Side-chain swaps in an antibody Fv against necrosis-inducing secreted protein 1

The target was necrosis-inducing secreted protein 1 from Colletotrichum higginsianum.

Target sequence: RIYGIAFPETVKAGDEVEAVITTENYIQAVQDIAIAFGIATEASAYPETLGNALGSFYLGPEESNTLENITETVTIPAGLAPGQYVVAAGLYSLYGASSSPTLSHYNVTVTVGNVTSETYVGSQR

Starting Fv, numbered sequentially along each chain: VH: EVQLVQSGAEVKKPGSSVKVSCKASGYIFTRYIIHWVRQAPGQGLEWIGEINPKHRIVKYNQKFKDRATLTVDKSTSTAYMELSSLRSEDTAVYYCARNSDEFSPLVMAVWGQGTLVTVSS VL: DIQMTQSPSSVSASVGDRVTITCKASQSIDDRLAWYQQKPGKSPKLLIYKIFGLPSGVPSRFSDSGSGTDFTLTISSLQPEDFATYFCQQDDDNTITFGGGTKVEIK

In silico complex, binder last:
Amino acid sequence: RIYGIAFPETVKAGDEVEAVITTENYIQAVQDIAIAFGIATEASAYPETLGNALGSFYLGPEESNTLENITETVTIPAGLAPGQYVVAAGLYSLYGASSSPTLSHYNVTVTVGNVTSETYVGSQR
Amino acid sequence: EVQLVQSGAEVKKPGSSVKVSCKASGYIFTRYIIHWVRQAPGQGLEWIGEINPKHRIVKYNQKFKDRATLTVDKSTSTAYMELSSLRSEDTAVYYCARNSDEFSPLVMAVWGQGTLVTVSS
Amino acid sequence: DIQMTQSPSSVSASVGDRVTITCKASQSIDDRLAWYQQKPGKSPKLLIYKIFGLPSGVPSRFSDSGSGTDFTLTISSLQPEDFATYFCQQDDDNTITFGGGTKVEIK
Repeated sequence: RIYGIAFPETVKAGDEVEAVITTENYIQAVQDIAIAFGIATEASAYPETLGNALGSFYLGPEESNTLENITETVTIPAGLAPGQYVVAAGLYSLYGASSSPTLSHYNVTVTVGNVTSETYVGSQR
Repeated sequence: EVQLVQSGAEVKKPGSSVKVSCKASGYIFTRYIIHWVRQAPGQGLEWIGEINPKHRIVKYNQKFKDRATLTVDKSTSTAYMELSSLRSEDTAVYYCARNSDEFSPLVMAVWGQGTLVTVSS
Repeated sequence: DIQMTQSPSSVSASVGDRVTITCKASQSIDDRLAWYQQKPGKSPKLLIYKIFGLPSGVPSRFSDSGSGTDFTLTISSLQPEDFATYFCQQDDDNTITFGGGTKVEIK
């Protein structure tokens, strides 16, 4: 199952970056339908929103129940001022034999700065 | 055979830094998480953090966040743990450990031999 | 952080004895519990991960029980190679935490 997201610790405004969707082994089958990413300032990072859209991605059967992490490319908005931001993801999944519909929310704090780092930070579970 | 082989023991002065290496063999290095755990003499185990080598995804125990740095060299299949601003209470055996491919990314199935770091004046 | 309280801190036992070690989490950990064995001067060794059951190669005299916050490791008939320190670990929180350890000593 998907348990979080990861982004470069520092990102440069305007860069294309690889969003990492972190996966683990799980006892129930999961159908991951879609994931959407957004970015917001820490002050505007509300629990039920994602901030400004970074992209949205279909997952489907081939990208469900994987042990390898999933990657999707997003572009950091070119006009972001340097500082701390929250990257958030919303995931829609169907859990188990009953296909129980589930929304999951993940977030990670990143720094907008002069370079996109090679080191990533992972979200909390 | 899966193995994690760590660098040798180190003696450090307070205020300095130490960098412990963990060379992995017998598996595809980028497919598994490396954890770092320490054990002070006569004490229990303390998780420092983890790194996913493929994208260098790091997570730290908040206690160590400002002093610990986890890195990897993919070309040599080697993980590194650096701890700065050393204090006497950092004297411990430092372990690297790899997760299991069968259970959970957080379960530590394979352990290195440990590296003793002694911090003394 | 989830605190893991392990008891007893030590136990003296003879070969053939039944040994019971307990581990209590400060909140429910959804059975995401592991047990490790560590012999003096050696690295810890994974013994049991509760959620996926008994790993292959673990002797049948080792078993775990409990759920939620209260967990027990049982060695049904202690063998000479079982004298070691045992640790529990939770992996349900963002910070991995261990119990304080239980040293099993020969009487």

Every structure and outcome described here was predicted by a model, and none was measured in an experiment.

1. The first candidate combined heavy-chain V to L at position 58, heavy-chain L to F at position 106 and light-chain I to L at position 96. The old contacts were unknown, as the starting Fv could not be placed reliably. Predicted binding improved greatly, and this became the template, the running best on which further swaps were made. Heavy-chain L58 lay against target T119 and shared a backbone hydrogen bond with Y120, heavy-chain F106 rested on target Y3 and R125, and light-chain L96 grazed target R125. The added packing may have settled the pose, though no swap was isolated.

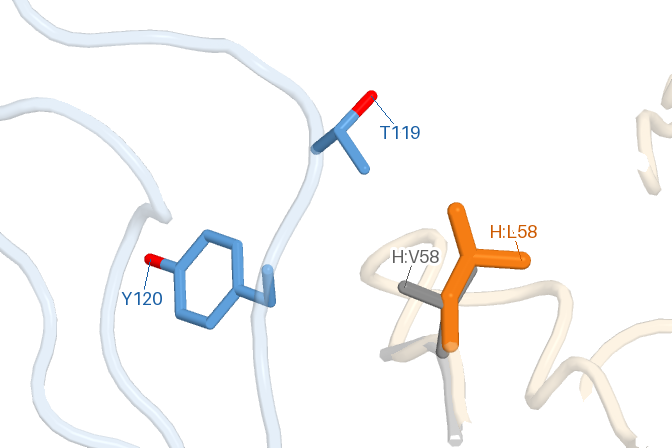
Heavy-chain V to L at position 58 beside target T119 and Y120, with the old side chain gray, the new one orange and the target's residues blue. In every panel, a dashed line is a polar contact in that particular model; the text follows the consensus of the predictions, so the two can differ.

2. This candidate made heavy-chain P to V at position 105, heavy-chain F to Q at position 106 and light-chain R to H at position 32. On the target, the proline had contacted Y3 and E24, the phenylalanine had contacted Y3 and R125, and the arginine had formed a salt bridge with E24. The prediction was a large regression from the template. No dependable pose remained, perhaps because packing and charge pairing were disturbed together.

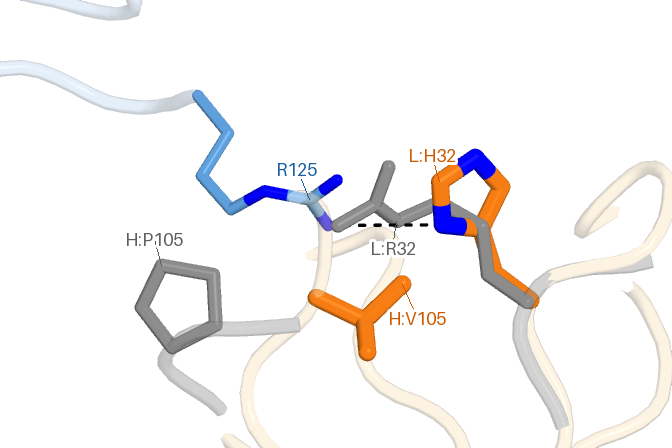
Light-chain R to H at position 32 and heavy-chain P to V at position 105 with target R125, the old binder overlaid on the new pose.

3. Heavy-chain E to D at position 102 and F to H at position 106 accompanied light-chain R to Y at position 32. The old residues had respectively bonded through the backbone to target N25, covered Y3 and R125, and paired with E24. The modelled hold on the target was weaker. Heavy-chain D102 kept its bond, heavy-chain H106 met target Y3 and hydrogen-bonded to R125, and light-chain Y32 bonded to target R1. These polar contacts probably could not replace the lost packing and salt bridge.

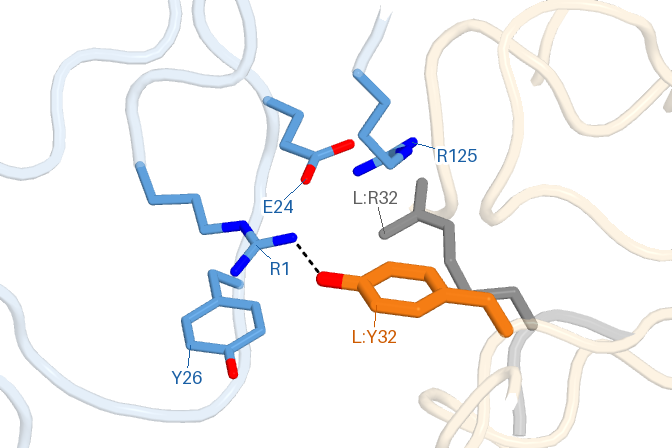
Light-chain R to Y at position 32 with target R1, E24, Y26 and R125.

4. Light-chain R to Y at position 32 and F to P at position 52 came with heavy-chain F to I at position 103. Light-chain R32 had paired with target E24, light-chain F52 had covered target N25, Y26 and I27, and heavy-chain F103 had skimmed target N25. Predicted binding fell sharply. The tyrosine only brushed target Y26 and I27, the proline kept just I27, and the isoleucine stayed marginal. Losing both light-chain footholds was the likely cost.

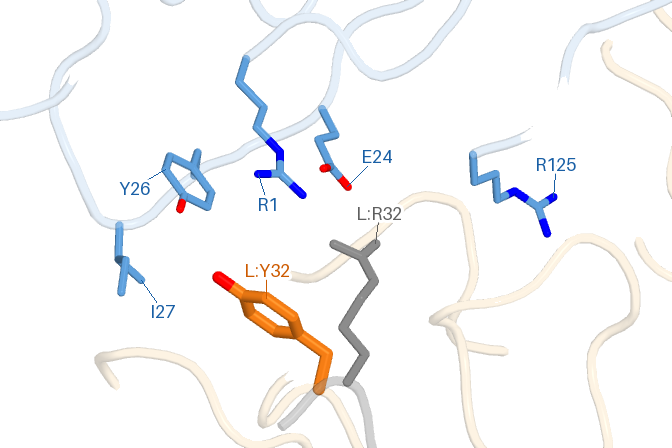
Light-chain R to Y at position 32 with target R1, E24, Y26, I27 and R125.

5. The sole swap was light-chain N to D at position 94, where asparagine had leaned on target Q124 and hydrogen-bonded to the backbone of R125. This was a predicted improvement and became the template. Aspartate kept both contacts and added a salt bridge to target R125. Because the two side chains are nearly identical in shape, charge was the probable cause.

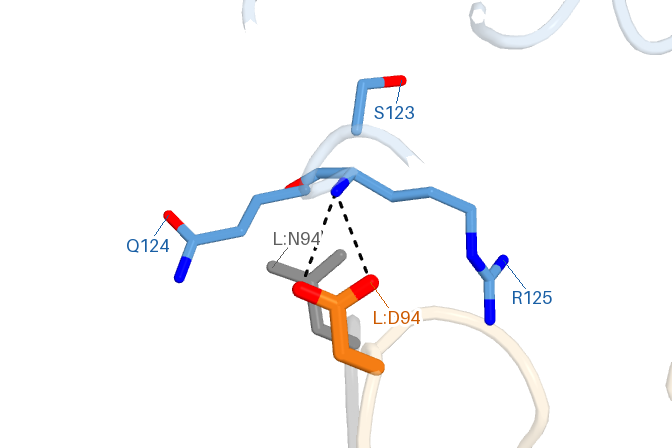
Light-chain N to D at position 94 with target S123, Q124 and R125.

6. Heavy-chain L to I at position 58 was paired with light-chain D to H at position 94. The leucine had engaged target T119 and Y120, and the aspartate target Q124 and R125. The computed hold was much weaker. Isoleucine preserved its contacts, whereas histidine lost the salt bridge, again suggesting that the acid mattered. Heavy-chain H55 also lost target E18 and Y120, so the branched isoleucine may have disturbed its loop.

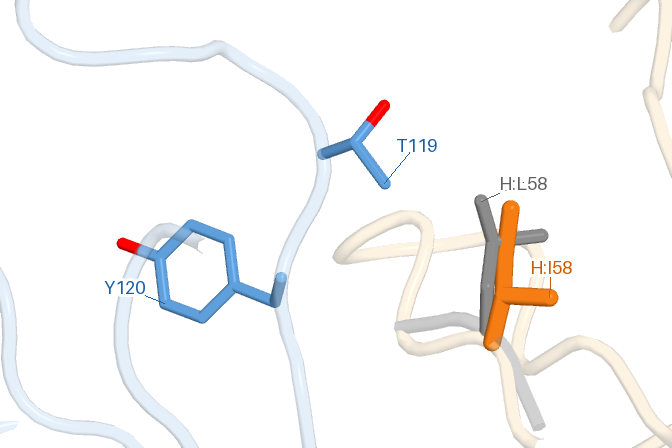
Heavy-chain L to I at position 58 with target T119 and Y120.

7. Next came heavy-chain R to K at position 31 and light-chain F to P at position 52. The arginine had formed a salt bridge with target E68, and the phenylalanine had spanned target N25 to I27. Predicted binding was reduced. Lysine scarcely reached target E68 and proline scarcely reached N25, so either loss could have contributed.

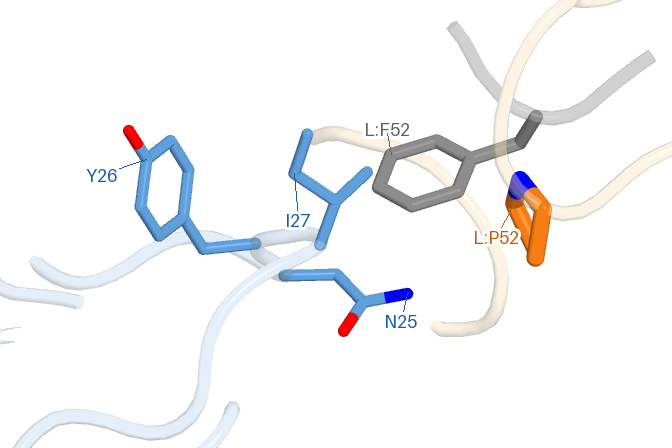
Light-chain F to P at position 52 with target N25, Y26 and I27.

8. Heavy-chain N to S at position 52 and F to Y at position 106 joined light-chain D to Q at position 91. The old residues had respectively grazed target N69, covered Y3 and R125, and made a backbone hydrogen bond to R125. The model placed this far behind the template. Tyrosine kept the ring's packing, but serine and glutamine made no lasting contact, and light-chain F52 left target N25 and Y26. The damage seemed spread across the interface.

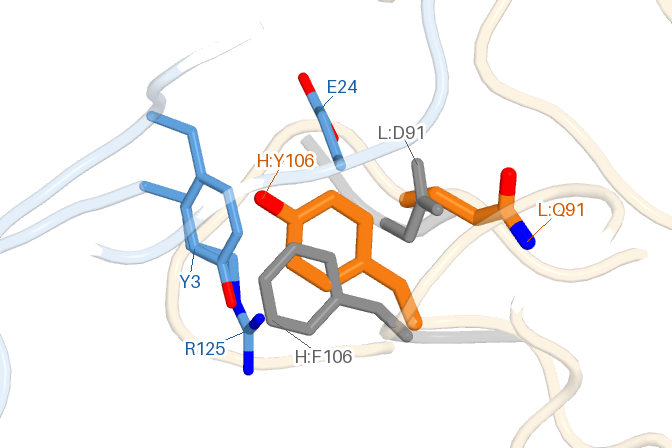
Heavy-chain F to Y at position 106 and light-chain D to Q at position 91 with target Y3, E24 and R125.

9. Heavy-chain R to K at position 31 came with light-chain I to E at position 51 and D to K at position 92. The arginine had paired with target E68, while the others had only brushed target I27 and R125, respectively. The expected hold was weaker. Light-chain K92 gained a backbone bond to target R125, but heavy-chain K31 lost the salt bridge and light-chain E51 skirted target Y26 and I27. The missing bridge, or a charge beside hydrophobic residues, may have been responsible.

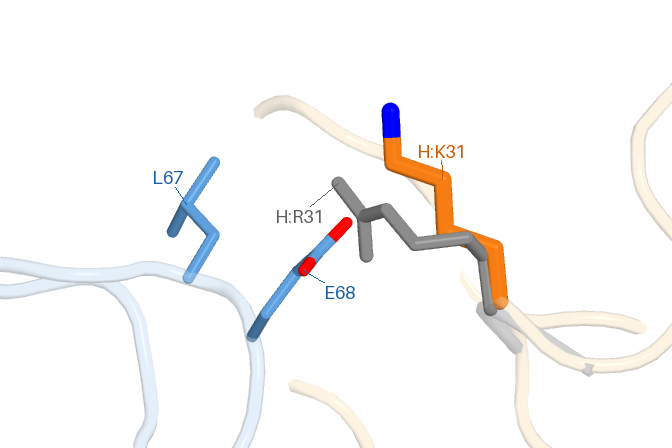
Heavy-chain R to K at position 31 with target L67 and E68.

10. Heavy-chain R to K at position 31 and light-chain D to K at position 92 returned, now with light-chain D to S at position 93. The arginine had paired with target E68, and both aspartates had bordered target R125. Predicted binding was essentially unchanged. Heavy-chain K31 kept the salt bridge this time, and both light-chain residues made backbone bonds to target R125. Lysine therefore appeared acceptable when the bridge survived.

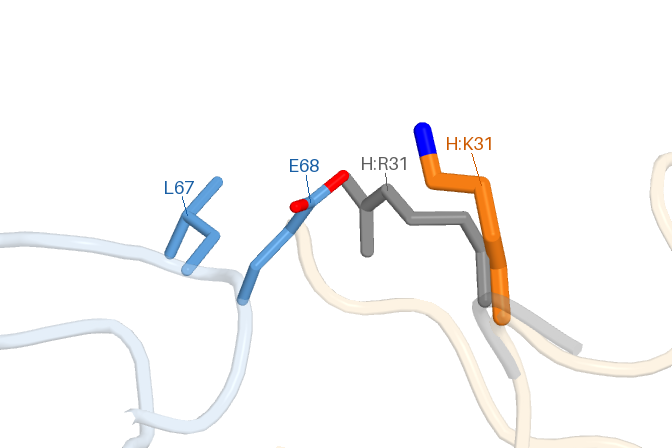
Heavy-chain R to K at position 31 beside target L67 and E68.

11. This candidate carried heavy-chain N to D at position 52 and light-chain R to Y at position 32. The asparagine had skimmed target N69, and the arginine had paired with target E24 near the positive R1 and R125. It was a predicted regression from the template. Aspartate hydrogen-bonded to target N69 and tyrosine to target R1, but the E24 bridge was gone. That bridge was probably worth more than relief from the nearby like charges.

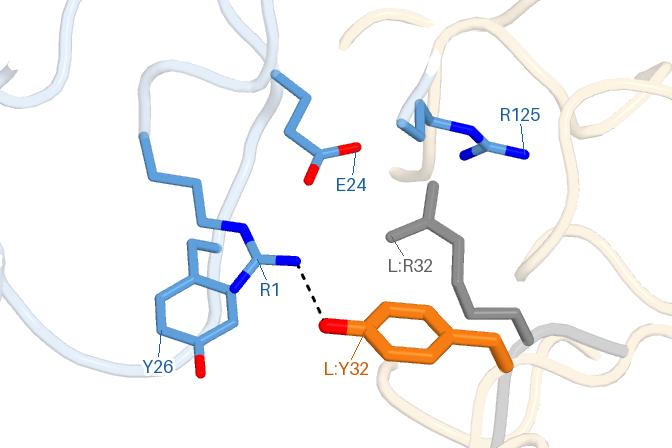
Light-chain R to Y at position 32 beside target R1, E24, Y26 and R125.

12. The swaps were light-chain L to R at position 54, which had no persistent contact, and light-chain D to S at position 93, which had a backbone bond to target R125. The modelled hold was about the same. Arginine stayed off the target and serine kept the bond, which presumably needed no particular side chain.

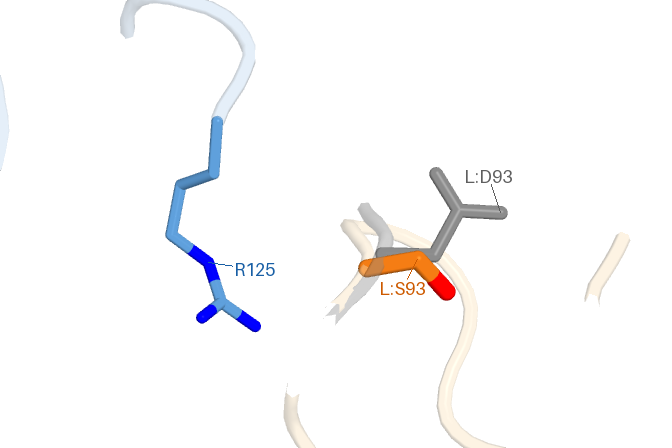
Light-chain D to S at position 93 with target R125.

13. Light-chain D to E at position 93 lengthened the residue whose backbone bonded to target R125. Predicted binding hardly moved. The bond persisted, supporting the view that side-chain length mattered little here.

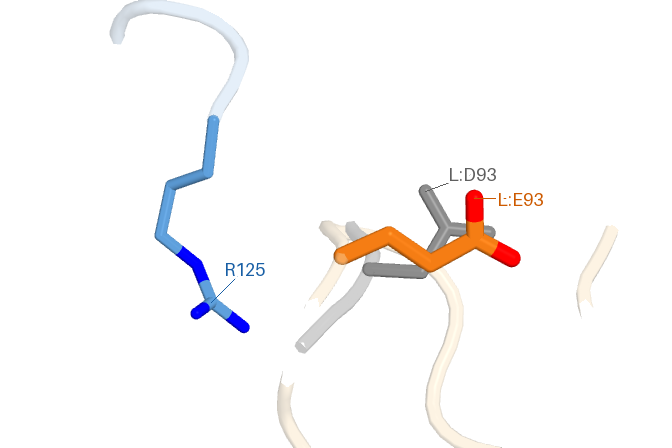
Light-chain D to E at position 93 with target R125.

14. Heavy-chain R to I at position 56 replaced a residue that lay against target T119 and paired backbones with Y120. The computed result fell behind the template. Isoleucine retained both contacts, so these did not explain the decline. One possibility was lost attraction to target E118, with which the arginine had formed a salt bridge in candidate 4.

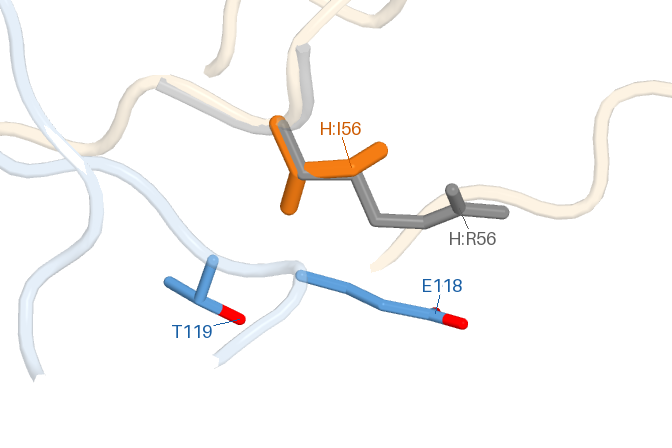
Heavy-chain R to I at position 56 with target E118 and T119.

15. Light-chain P to A at position 55 accompanied light-chain D to Y at position 92. The proline had no regular contact, and the aspartate had grazed target R125. The predicted hold was roughly unchanged. Alanine remained uninvolved and tyrosine made a backbone bond to target R125, suggesting that both positions were permissive.

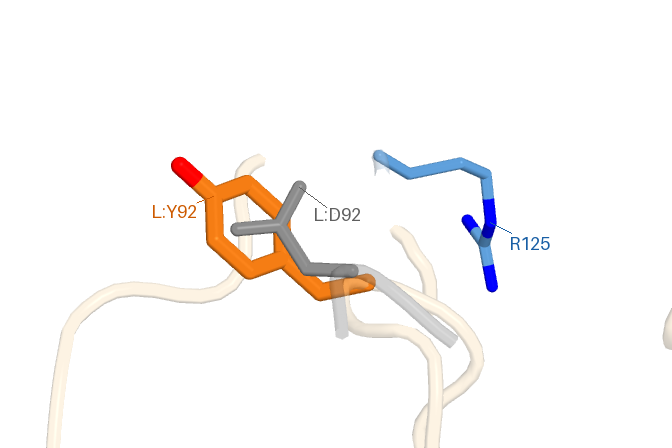
Light-chain D to Y at position 92 with target R125.

16. The heavy chain received I to Y at position 33 and D to P at position 101. The isoleucine had hardly reached target Y3, and the aspartate had rested on target L67. Predicted binding improved, and this became the template. Tyrosine hydrogen-bonded to target Y3 and N69, while proline kept the L67 contact. The longer polar reach may have helped, as may a rigid, uncharged neighbor for leucine, but the two effects were not separated.

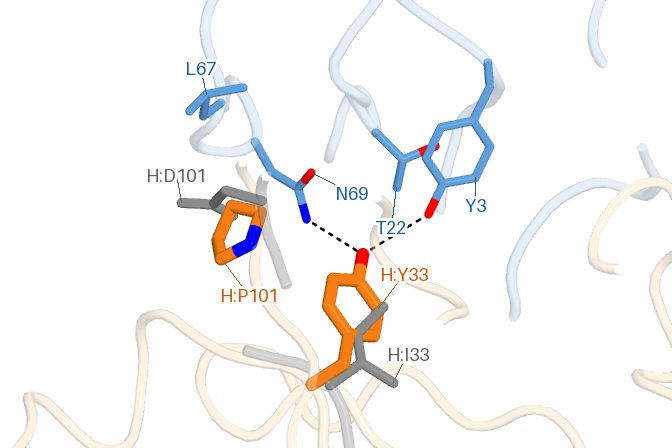
Heavy-chain I to Y at position 33 and D to P at position 101 with target Y3, T22, L67 and N69.

17. Heavy-chain P to F at position 101, against target L67, was combined with light-chain D to Q at position 93, backbone-bonded to target R125. The prediction was a slight regression from the template. Both contacts survived, leaving the reason unclear. Since light-chain position 93 had tolerated other swaps, losing proline's stiffness or compact shape was a plausible cause.

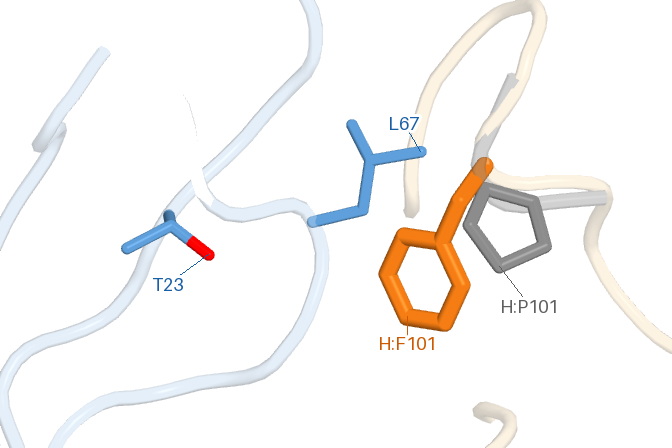
Heavy-chain P to F at position 101 with target T23 and L67.

18. Heavy-chain Y to I at position 33 came with light-chain F to D at position 52. The tyrosine had bonded to target Y3 and N69, and the phenylalanine had covered target N25 and Y26. The modelled hold was weaker. Neither replacement kept a stable contact, and the heavy chain also lost its target L67 packing and E68 bridge. One or both rings likely supported the interface.

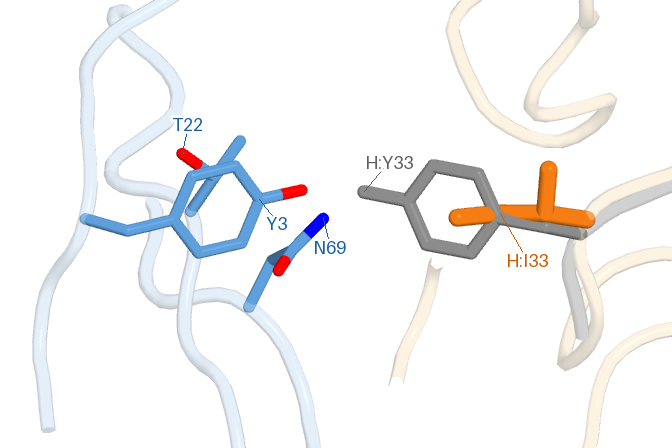
Heavy-chain Y to I at position 33 with target Y3, T22 and N69.

19. Light-chain D to K at position 92 was tried alone, at a site that had lightly touched target R125. Predicted binding was about the same, and the template stayed. Lysine made a backbone bond to target R125, and the tolerated charge reversal suggested that the side chain contributed little.

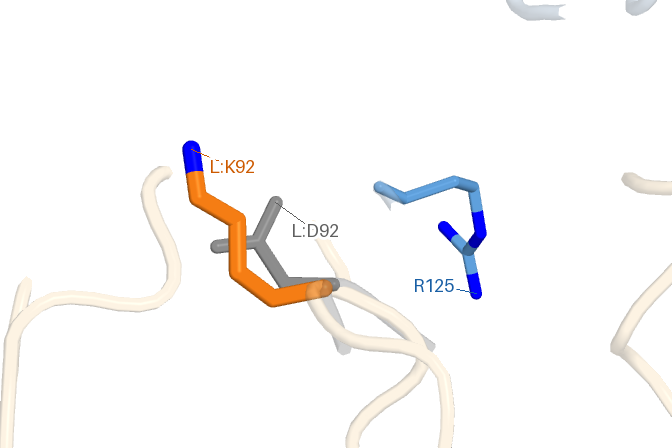
Light-chain D to K at position 92 with target R125.

Candidate 16 was the best overall, with a confidently modelled interface and far better predicted binding than the start. It carried forward heavy-chain Y33, L58, P101 and F106 and light-chain L96 and D94.

Final sequence: VH: EVQLVQSGAEVKKPGSSVKVSCKASGYIFTRYYIHWVRQAPGQGLEWIGEINPKHRILKYNQKFKDRATLTVDKSTSTAYMELSSLRSEDTAVYYCARNSPEFSPFVMAVWGQGTLVTVSS VL: DIQMTQSPSSVSASVGDRVTITCKASQSIDDRLAWYQQKPGKSPKLLIYKIFGLPSGVPSRFSDSGSGTDFTLTISSLQPEDFATYFCQQDDDDTLTFGGGTKVEIK

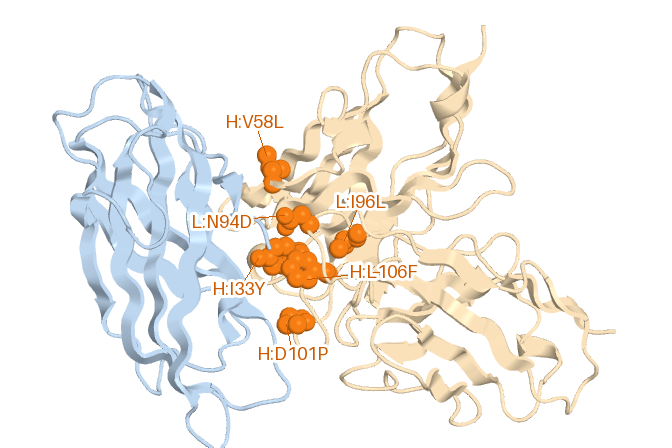
The whole final complex, with the target pale blue, the binder pale orange and side chains that differ from the start as orange spheres.

The predictions favored well-placed charges. The clearest case was an acid at light-chain position 94 for target R125. They also favored arginine at heavy-chain position 56 near target E118 and, judging from combined swaps, arginine at light-chain position 32 for target E24 and a positive residue at heavy-chain position 31 able to reach target E68.

For packing and hydrogen bonding, the favored design set heavy-chain P105 and F106 against target Y3, heavy-chain Y33 between target Y3 and N69, a compact heavy-chain P101 on target L67, and the aromatic light-chain F52 over target N25 and Y26. Heavy-chain residues 55 to 58, ending in leucine, lay along the target strand at Y120.

Light-chain positions 92 and 93 bonded through the backbone and accepted varied side chains, and light-chain positions 54 and 55 lay off the interface. The predictions argued against breaking the salt bridges or removing the contacting rings, even where the replacement offered a new hydrogen bond.